Editing a nanobody against a bacterial Sel1 repeat protein

A phenylalanine on one of the target's helices is the landmark of this site, set among leucines and isoleucines with charged residues nearby. The target is a bacterial Sel1 repeat family protein, and the binder is a nanobody. All structures and binding effects here are computed predictions, with no experimental measurement behind them.

Target sequence: MYALGTWYFHGEYFKKDIKKGFVLMLEAADLNFSDACFDVAVAYEKGRGVKKNVNKAFEYYFRALILEDKQAIFEVGRCYFYGIGIPKNKKMADVIITIARNQYGLE

Starting nanobody: EVQLVESGGGLVQAGGSLRLFCAASGFTLSNGVSAWLRQAPGKRREWVALIFGDNSPSYADSVKDRFTISRDNAKNTVSLQMNSLKPEDTAIYFCARLAEEPLLLWGQGTQVTVSS

Co-folded model of the target and the binder:
């Protein structure tokens, strides 16, 4: 489901179909795959295969984070810094981003 | 140090209700994003509900309209009111949130068992 969604989204084995790719990734996210939650969040933020929705973007980044996708840590911090789908909170953003760099080796 | 402690779990018949509580110590829950998750035997951990710092909630489709997440800043708790319980709601329920150390703070979990 998730792998098939990424293949449609990126055109890896089938004709590229961004909307179908998003639907499959959303189904995988509903099954609590953290990687799918992350990719759904990116899709909502960018408006790829779905109408842009920054509130949903933050929600899915946070869901990926609590499902232990370490890549989502930086994105949650960025959302707090710029107020993407959540009110700005620079103090929280600085804490999150510092931890992402120091404990997980993320940019 | 900092910790989250879940309580309120138990055995209940289908159609019944339970209220779970997540109490924070060593830090304040206000302004943070808090979550409830659950894990049934042989299943992956699943997201149940979120509550944002402005008290707006979000729910998994499987629990929408049956569960209500809320925060009590005076008691430094987040709670999950679970109505119309079904056997498939049987799981260990955990609360989680962002903290400074560790970044993701988890409770020990509280068992909810829904009999048919």
């Amino acid at each position: 489901m998730y792998a098939l969604g990424t293949w449609y989204f990126h055109g890896e084995y089938f004709k590229k179909d961004i909307k179908k790719g998003f639907v499959l990734m959303l189904e995988a996210a509903d099954l609590n795959f953290s990687d799918a939650c992350f990719d759904v969040a990116v899709a909502y933020e960018k408006g790829r295969g779905v109408k842009k929705n920054v509130n949903k973007a933050f929600e899915y980044y946070f869901r990926a984070l609590i499902l232990e996708d370490k890549q989502a840590i930086f994105e949650v911090g960025r959302c707090y810094f710029y107020g993407i789908g959540i009110p700005k909170n620079k103090k929280m953003a600085d804490v999150i981003i510092t931890i992402a760099r120091n404990q997980y080796g993320l940019e | 140090e900092v910790q989250l402690v879940e309580s309120g779990g138990g055995l209940v018949q289908a159609g019944g209700s339970l209220r779970l509580f997540c109490a924070a110590s060593g830090f304040t829950l206000s302004n943070g994003v808090s979550a409830w998750l659950r894990q049934a035997p042989g299943k992956r951990r699943e997201w149940v509900a979120l509550i944002f710092g402005d008290n707006s909630p979000s729910y998994a489709d499987s629990v929408k309209d049956r569960f209500t997440i809320s925060r009590d800043n005076a008691k430094n708790t987040v709670s999950l009111q679970m109505n119309s319980l079904k056997p498939e709601d049987t799981a260990i329920y955990f609360c989680a949130r962002l903290a400074e150390e560790p970044l993701l703070l988890w409770g020990q979990g509280t068992q909810v068992t829904v009999s048919s």

Numbering runs sequentially along each chain and follows no antibody scheme. The landmark is target F62, which binder V33, L50 and L98 all touch at the start. Each variant edits the incumbent, meaning the best nanobody so far.

With S34->A, S58->E and L103->F, affinity will probably fall sharply, so the starting design stays. Binder S34 in CDR1 has no steady contact, S58 in CDR2 hydrogen bonds to target E59, and L103 in CDR3 rests against target I73, I96 and I99. The variant cannot be placed reliably on the target, which leaves no new contacts to show which edit matters.

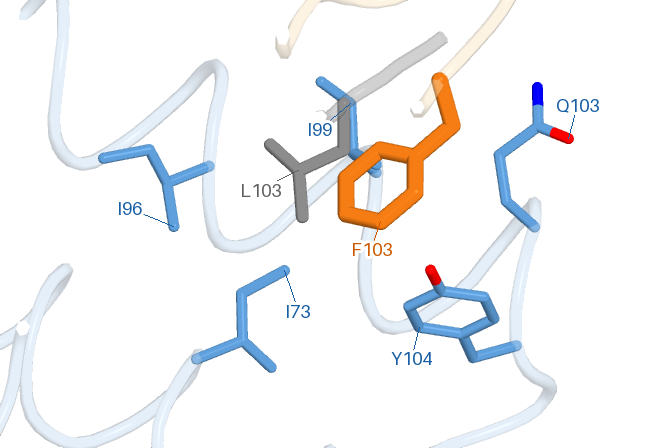
Binder L103->F near target I73, I96 and I99, with the old side chain gray, the new one orange and target residues blue. Each close-up shows one of several predicted models, with close polar atoms joined by dashes; the description keeps to bonds found in a majority of the models.

As for V33->P and G53->N, the variant is predicted to bind more tightly and becomes the incumbent. Proline in CDR1 keeps valine's contacts with target F58 and F62, while asparagine in CDR2 grazes target I86, where glycine had no steady partner. Both edits restrict backbone freedom, so steadier loops are a possible explanation, though their effects cannot be separated.

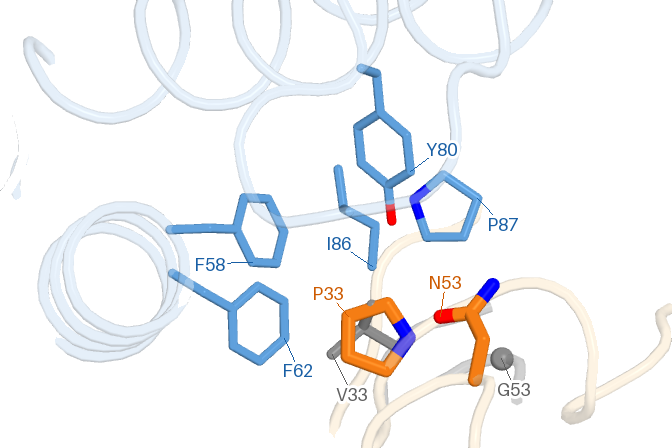
Binder V33->P and G53->N with target F58, F62, Y80 and I86.

The expected effect of L98->Y and L103->A on affinity is strongly detrimental. In the incumbent, these CDR3 leucines cover target F62 and L65, and I73 and I99, respectively. No dependable pose emerges for the variant. Tyrosine may crowd a greasy spot with a polar hydroxyl, and alanine is probably too short to cover the isoleucines.

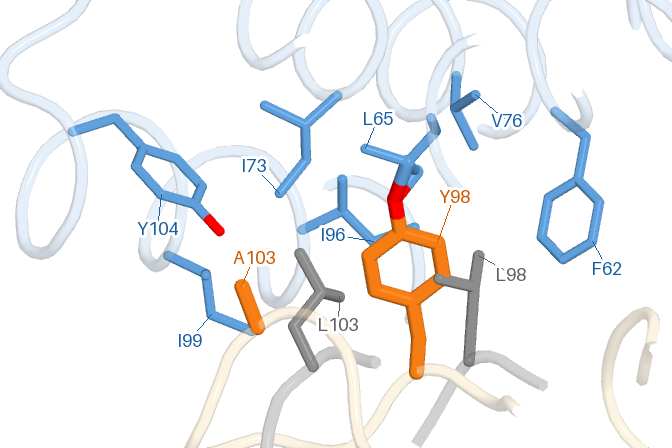
Binder L98->Y and L103->A with target F62, L65, I73 and I99.

Given P33->A, A99->D and L103->F, affinity will probably drop a long way. Binder P33 lies against target F58 and F62, A99 in CDR3 has no steady partner, and L103 meets target I73 and I99. The variant's placement is uncertain, so contacts do not explain the loss, and the verdict applies only to the combination.

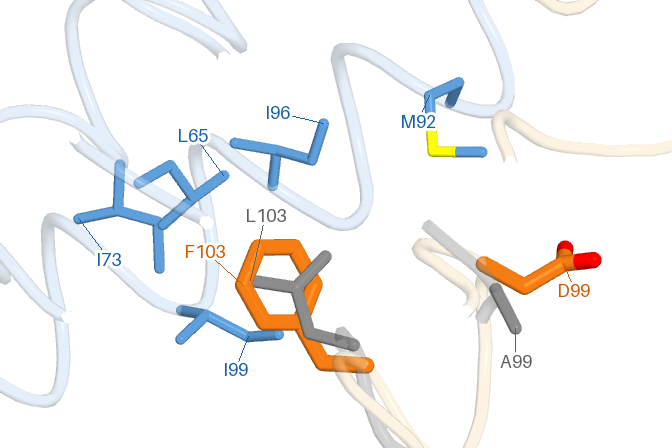
Binder L103->F and A99->D with target L65, I73, M92 and I99.

For S58->E, L103->F and L104->R, the prediction is much looser binding. No trustworthy pose remains to inspect. Binder L104 in CDR3 normally sits on target L65 and I66, and arginine would bring a charge onto that nonpolar surface. That is a plausible cost, although the accompanying edits prevent a firm assignment.

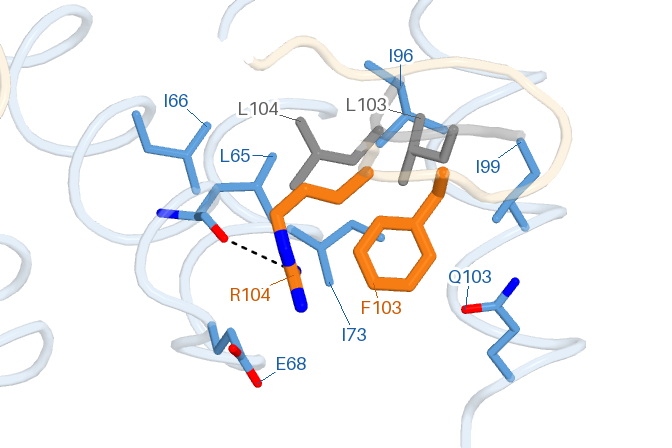
Binder L103->F and L104->R with target L65, I66, E68 and I73.

The modelled effect of A35->G, E100->L and L104->Y is a large loss of affinity. Binder A35 in CDR1 brushes target F62 and I66, E100 in CDR3 leans on target V95, and L104 covers target L65 and I66. With no reliable pose for the variant, we can only infer that glycine might loosen the base of CDR1 or that tyrosine fits poorly in leucine's space.

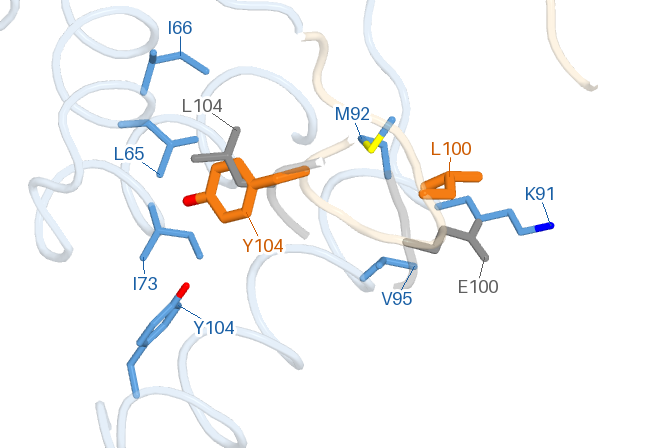
Binder L104->Y and E100->L with target L65, I66, K91 and V95.

After F52->H, S58->Y and L98->F, affinity will probably decrease steeply. Binder F52 in CDR2 contacts target F58 and E59, S58 hydrogen bonds to that same glutamate, and L98 meets target F62 and L65. Histidine offers a smaller, more polar ring, while the other edits add bulk. Any of these could disturb the fit, but the complex is too uncertain to say which.

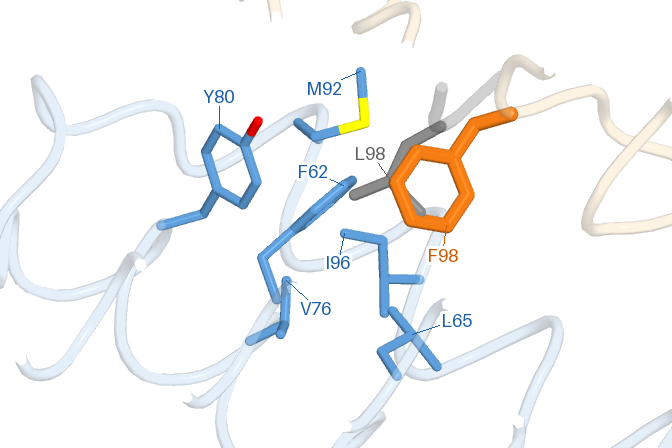
Binder L98->F among target F62, L65, V76 and Y80.

Regarding N53->I, E100->D and L104->W, the variant is expected to bind far more loosely. It has no convincing pose, so the fate of the incumbent's light touch on target I86 and its packing against V95, L65 and I66 is unknown. Binder L104 has again become something larger in a losing variant, which suggests limited room there.

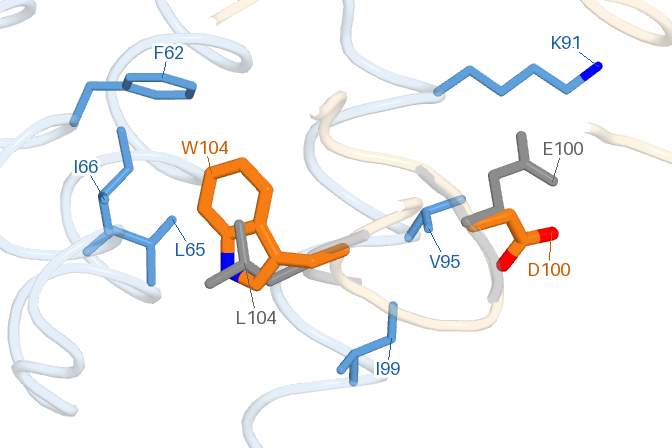
Binder L104->W and E100->D with target L65, I66, K91 and V95.

The predicted effect of N31->Y, L98->I and L103->W on affinity is detrimental. Tyrosine in CDR1 keeps a faint contact with target N89 and adds another with M92. Binder I98 retains target F62 and L65 and reaches I96. Binder W103 keeps target I73 and I99, adds L65, and both packs against and hydrogen bonds to the target's Y104. These gains do not explain the loss, and a broader interface need not be a better fitting one.

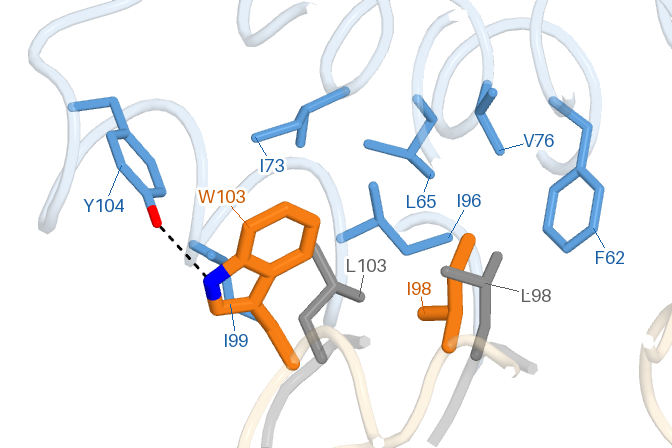
Binder L98->I and L103->W with target F62, L65, I96 and Y104.

With P33->I and N53->Q, affinity will probably decrease. Isoleucine meets target F58 and F62 just as proline does, glutamine skims target Y80 as well as I86, and binder F52 gains contact with target I86. Nothing in those contacts accounts for the decline, although a bulkier, branched residue at binder position 33 may sit less comfortably against the rings.

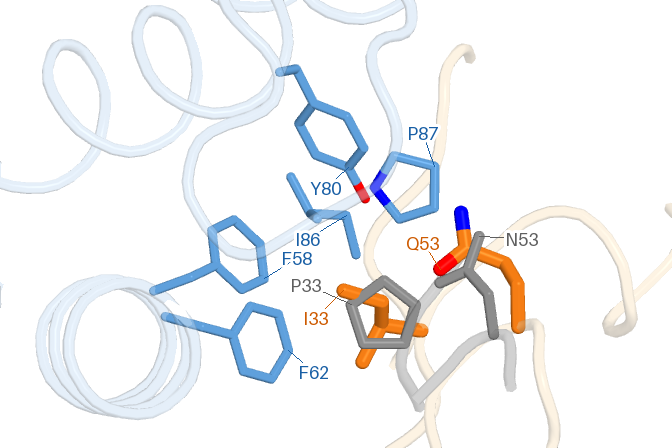
Binder P33->I and N53->Q with target F58, F62, Y80 and I86.

As for L50->F, N53->M and L104->M, computed binding is much weaker. The original side chains touch target F62, I86 (lightly), and L65 and I66, respectively, and the variant finds no secure placement. All the replacements are hydrophobic, so greasiness alone seems insufficient. A ring at binder position 50 in CDR2 could crowd target F62.

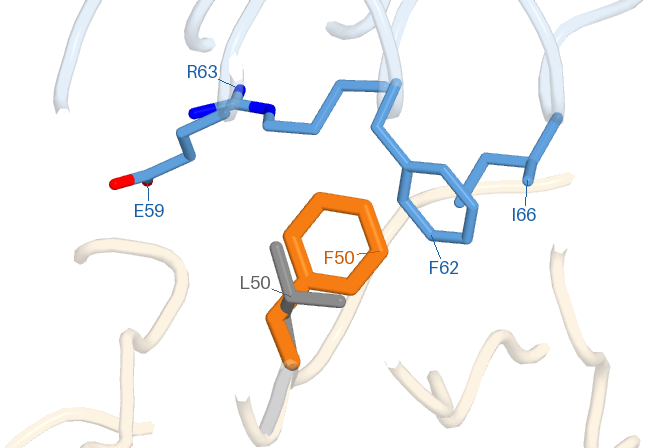
Binder L50->F, laid onto the earlier design's pose, with target E59, F62, R63 and I66.

The expected effect of N53->F and S58->H on affinity is unfavorable. Phenylalanine turns a glancing contact with target I86 into packing against I86 and P87. Histidine still touches target E59 but lacks serine's hydrogen bond. The rings may suit this part of CDR2 poorly, though neither edit is tested alone.

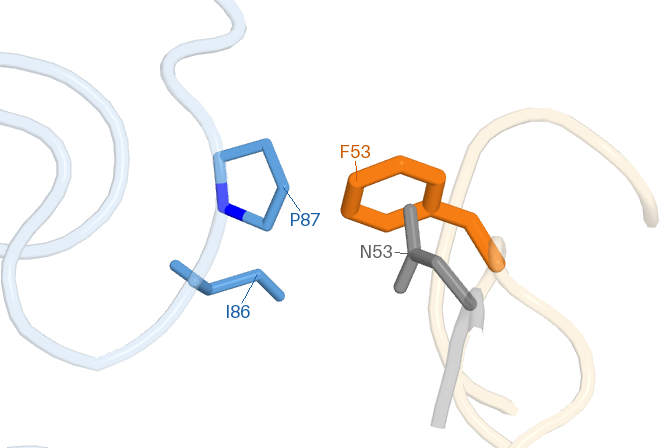
Binder N53->F beside target I86 and P87.

In the event of P33->I and E100->W, affinity will probably plunge. The incumbent uses these positions to touch target F58, F62 and V95, while the variant cannot be positioned with confidence. Both variants carrying binder I33 have lost, and the larger loss here may reflect a bulky indole replacing a flexible, charged glutamate.

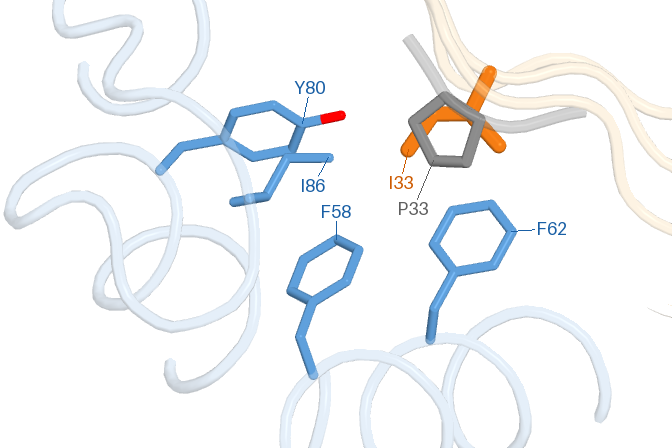
Binder P33->I with target F58, F62, Y80 and I86.

For N53->Q, L103->I and L104->N, the prediction is looser binding. Glutamine hydrogen bonds to target Y80 and settles against I86. However, binder I103 keeps target I99 while losing I73, and N104 only grazes target L65, I66 and E68. Thinner hydrophobic coverage by CDR3 probably outweighs the gain in CDR2.

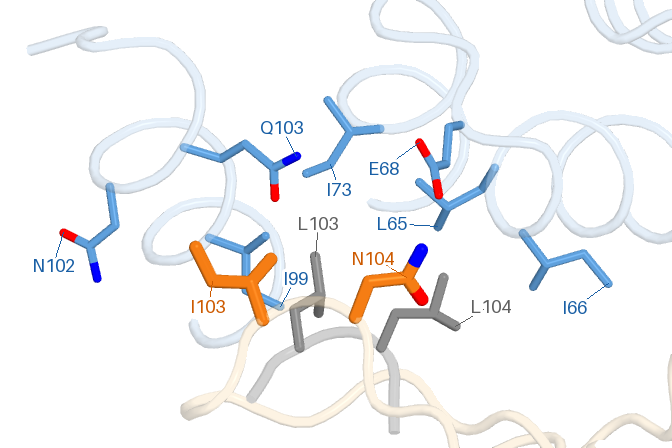
Binder L103->I and L104->N with target L65, I66, I73 and I99.

The predicted effect of L29->S, N53->D and L103->F on affinity is beneficial, and all three edits enter the incumbent. Binder position 29 in CDR1 has no steady contact either way, and aspartate brushes target I86 as asparagine did. Phenylalanine extends beyond target I73 and I99 to L65 and I96. Elsewhere, binder L50 gains target R63, while binder L98 loses target L65 and binder L104 loses target I66. A flat ring spanning the aliphatic patch is an appealing explanation, but earlier variants with that ring lost, so context evidently matters.

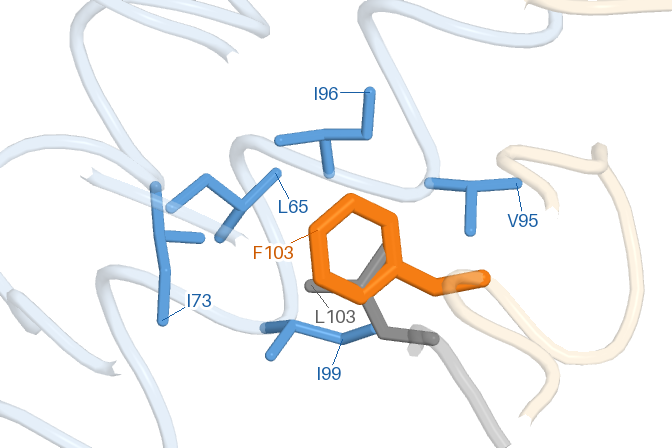
Binder L103->F with target L65, I73, I96 and I99.

With S30->G and A99->D, affinity will probably stay about where it is, and the incumbent is unchanged. Glycine in CDR1 gives up serine's faint contact with target M92, while aspartate skims that methionine just as alanine does. Such marginal contacts seem to count for little.

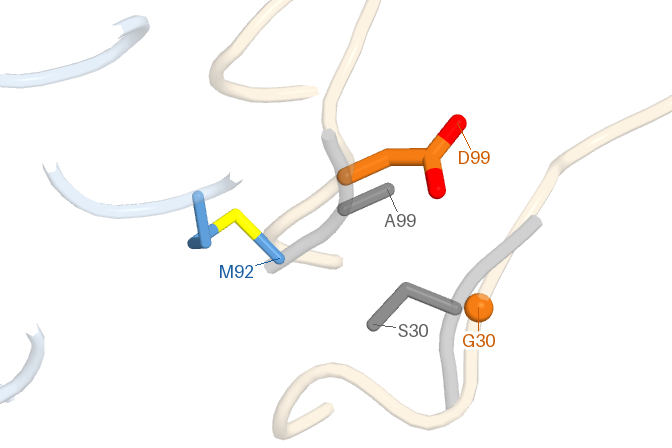
Binder A99->D and S30->G near target M92.

Regarding A35->L, L50->M and D53->P, the variant is modelled to bind far more loosely. Binder L35 presses on target F62, where alanine only brushed F62 and I66. Methionine keeps target F62 but loses E59 and R63, and proline lets go of target I86. The pose also shifts, separating binder framework residues R44 and E46 from target F33 and N32 and breaking the salt bridge from binder R45 to target E68. Added bulk at the center may be levering the framework away.

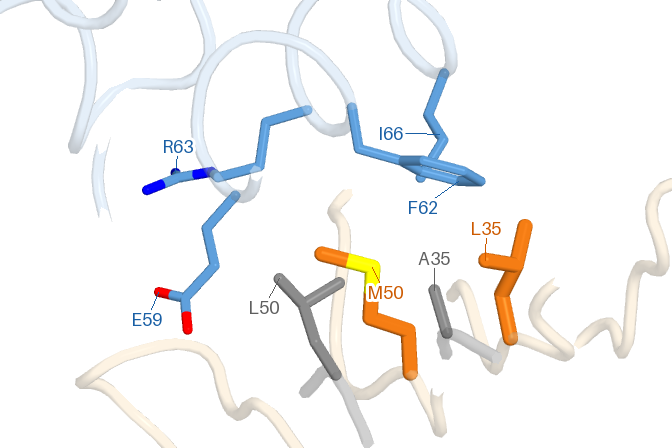
Binder L50->M and A35->L with target E59, F62, R63 and I66.

The expected effect of P33->A and N55->D on affinity is favorable, making this variant the incumbent. Alanine keeps target F62, gives up target F58 and gains a backbone hydrogen bond to target Y80. Unlike proline, it has a backbone NH to offer, which may be what allows the bond. Binder position 55 in CDR2 has no steady contact before or after, though its new charge could still contribute.

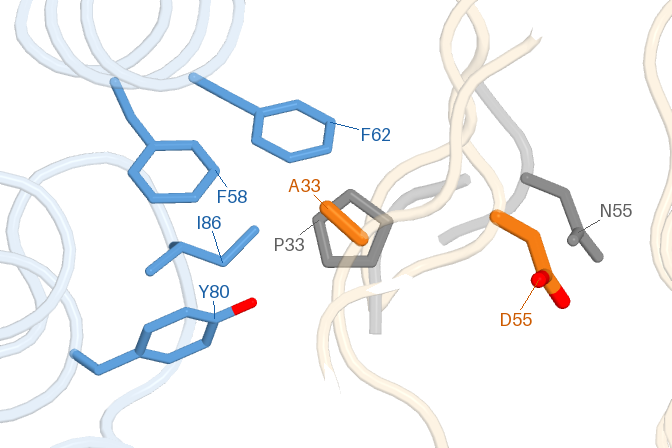
Binder P33->A and N55->D with target F58, F62, Y80 and I86.

Given S58->E, A99->D and P102->S, affinity will probably increase, and the edits are kept. Binder E58 trades serine's hydrogen bond for packing against target E59, bringing like charges close together. Binder D99 grazes target V95 as well as M92, and position 102 in CDR3 remains without a steady partner. These contacts hardly explain a gain. Elsewhere, though, binder R44 picks up target N32 and binder E100 hydrogen bonds to target N89, perhaps because CDR3 settles differently without its proline.

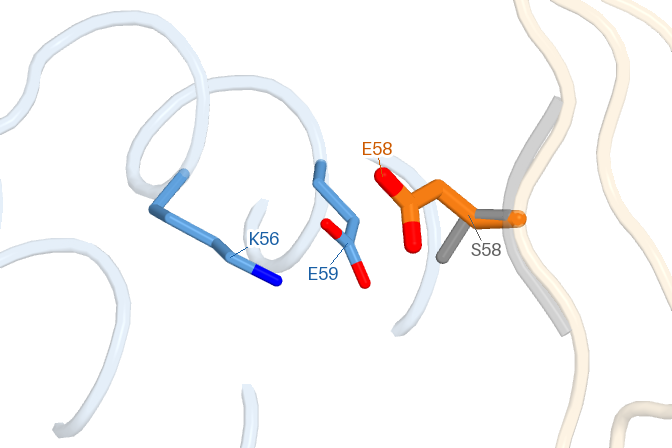
Binder S58->E with target K56 and E59.

That variant is the best overall, with a confidently modelled interface and much better predicted binding than the start. Its net edits are L29->S, V33->A, G53->D, N55->D, S58->E, A99->D, P102->S and L103->F.

Final nanobody: EVQLVESGGGLVQAGGSLRLFCAASGFTSSNGASAWLRQAPGKRREWVALIFDDDSPEYADSVKDRFTISRDNAKNTVSLQMNSLKPEDTAIYFCARLDEESFLLWGQGTQVTVSS

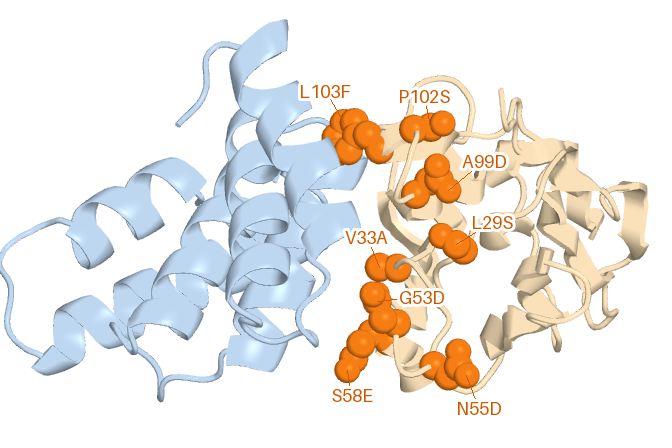
The whole final complex, with the target pale blue, the binder pale orange and side chains that differ from the start as orange spheres.

The predictions favor a closely fitted hydrophobic center. Binder A33, A35, L50 and L98 surround target F62, with small residues at the first two positions and leucines at the others, and binder F52 lays a ring against target F58 and E59. At binder position 103, phenylalanine covers target L65, I73, I96 and I99, whereas variants with alanine, isoleucine or tryptophan all lose. Leucine is the safest choice at binder position 104: every variant replacing it loses, even though it is not among the final contacts.

Around that center, the favored design uses polar side chains. Binder D53 hydrogen bonds to target Y80, which no longer shows the bond to the A33 backbone, and binder E100 hydrogen bonds to target N89 and forms a salt bridge with target K91. The framework takes part too, with binder R45 pairing with target E68, binder R44, E46 and W47 gathered around target N32, and binder L37 and W106 covering target I66.

The predictions discourage extra bulk around target F62, thinner CDR3 packing and replacement of binder E100, with the caution that all of this comes from combined edits. Binder A33, D99 and F103 fare very badly when first introduced together, yet all appear in the final design, so each side chain is favored only in the context of the loops around it.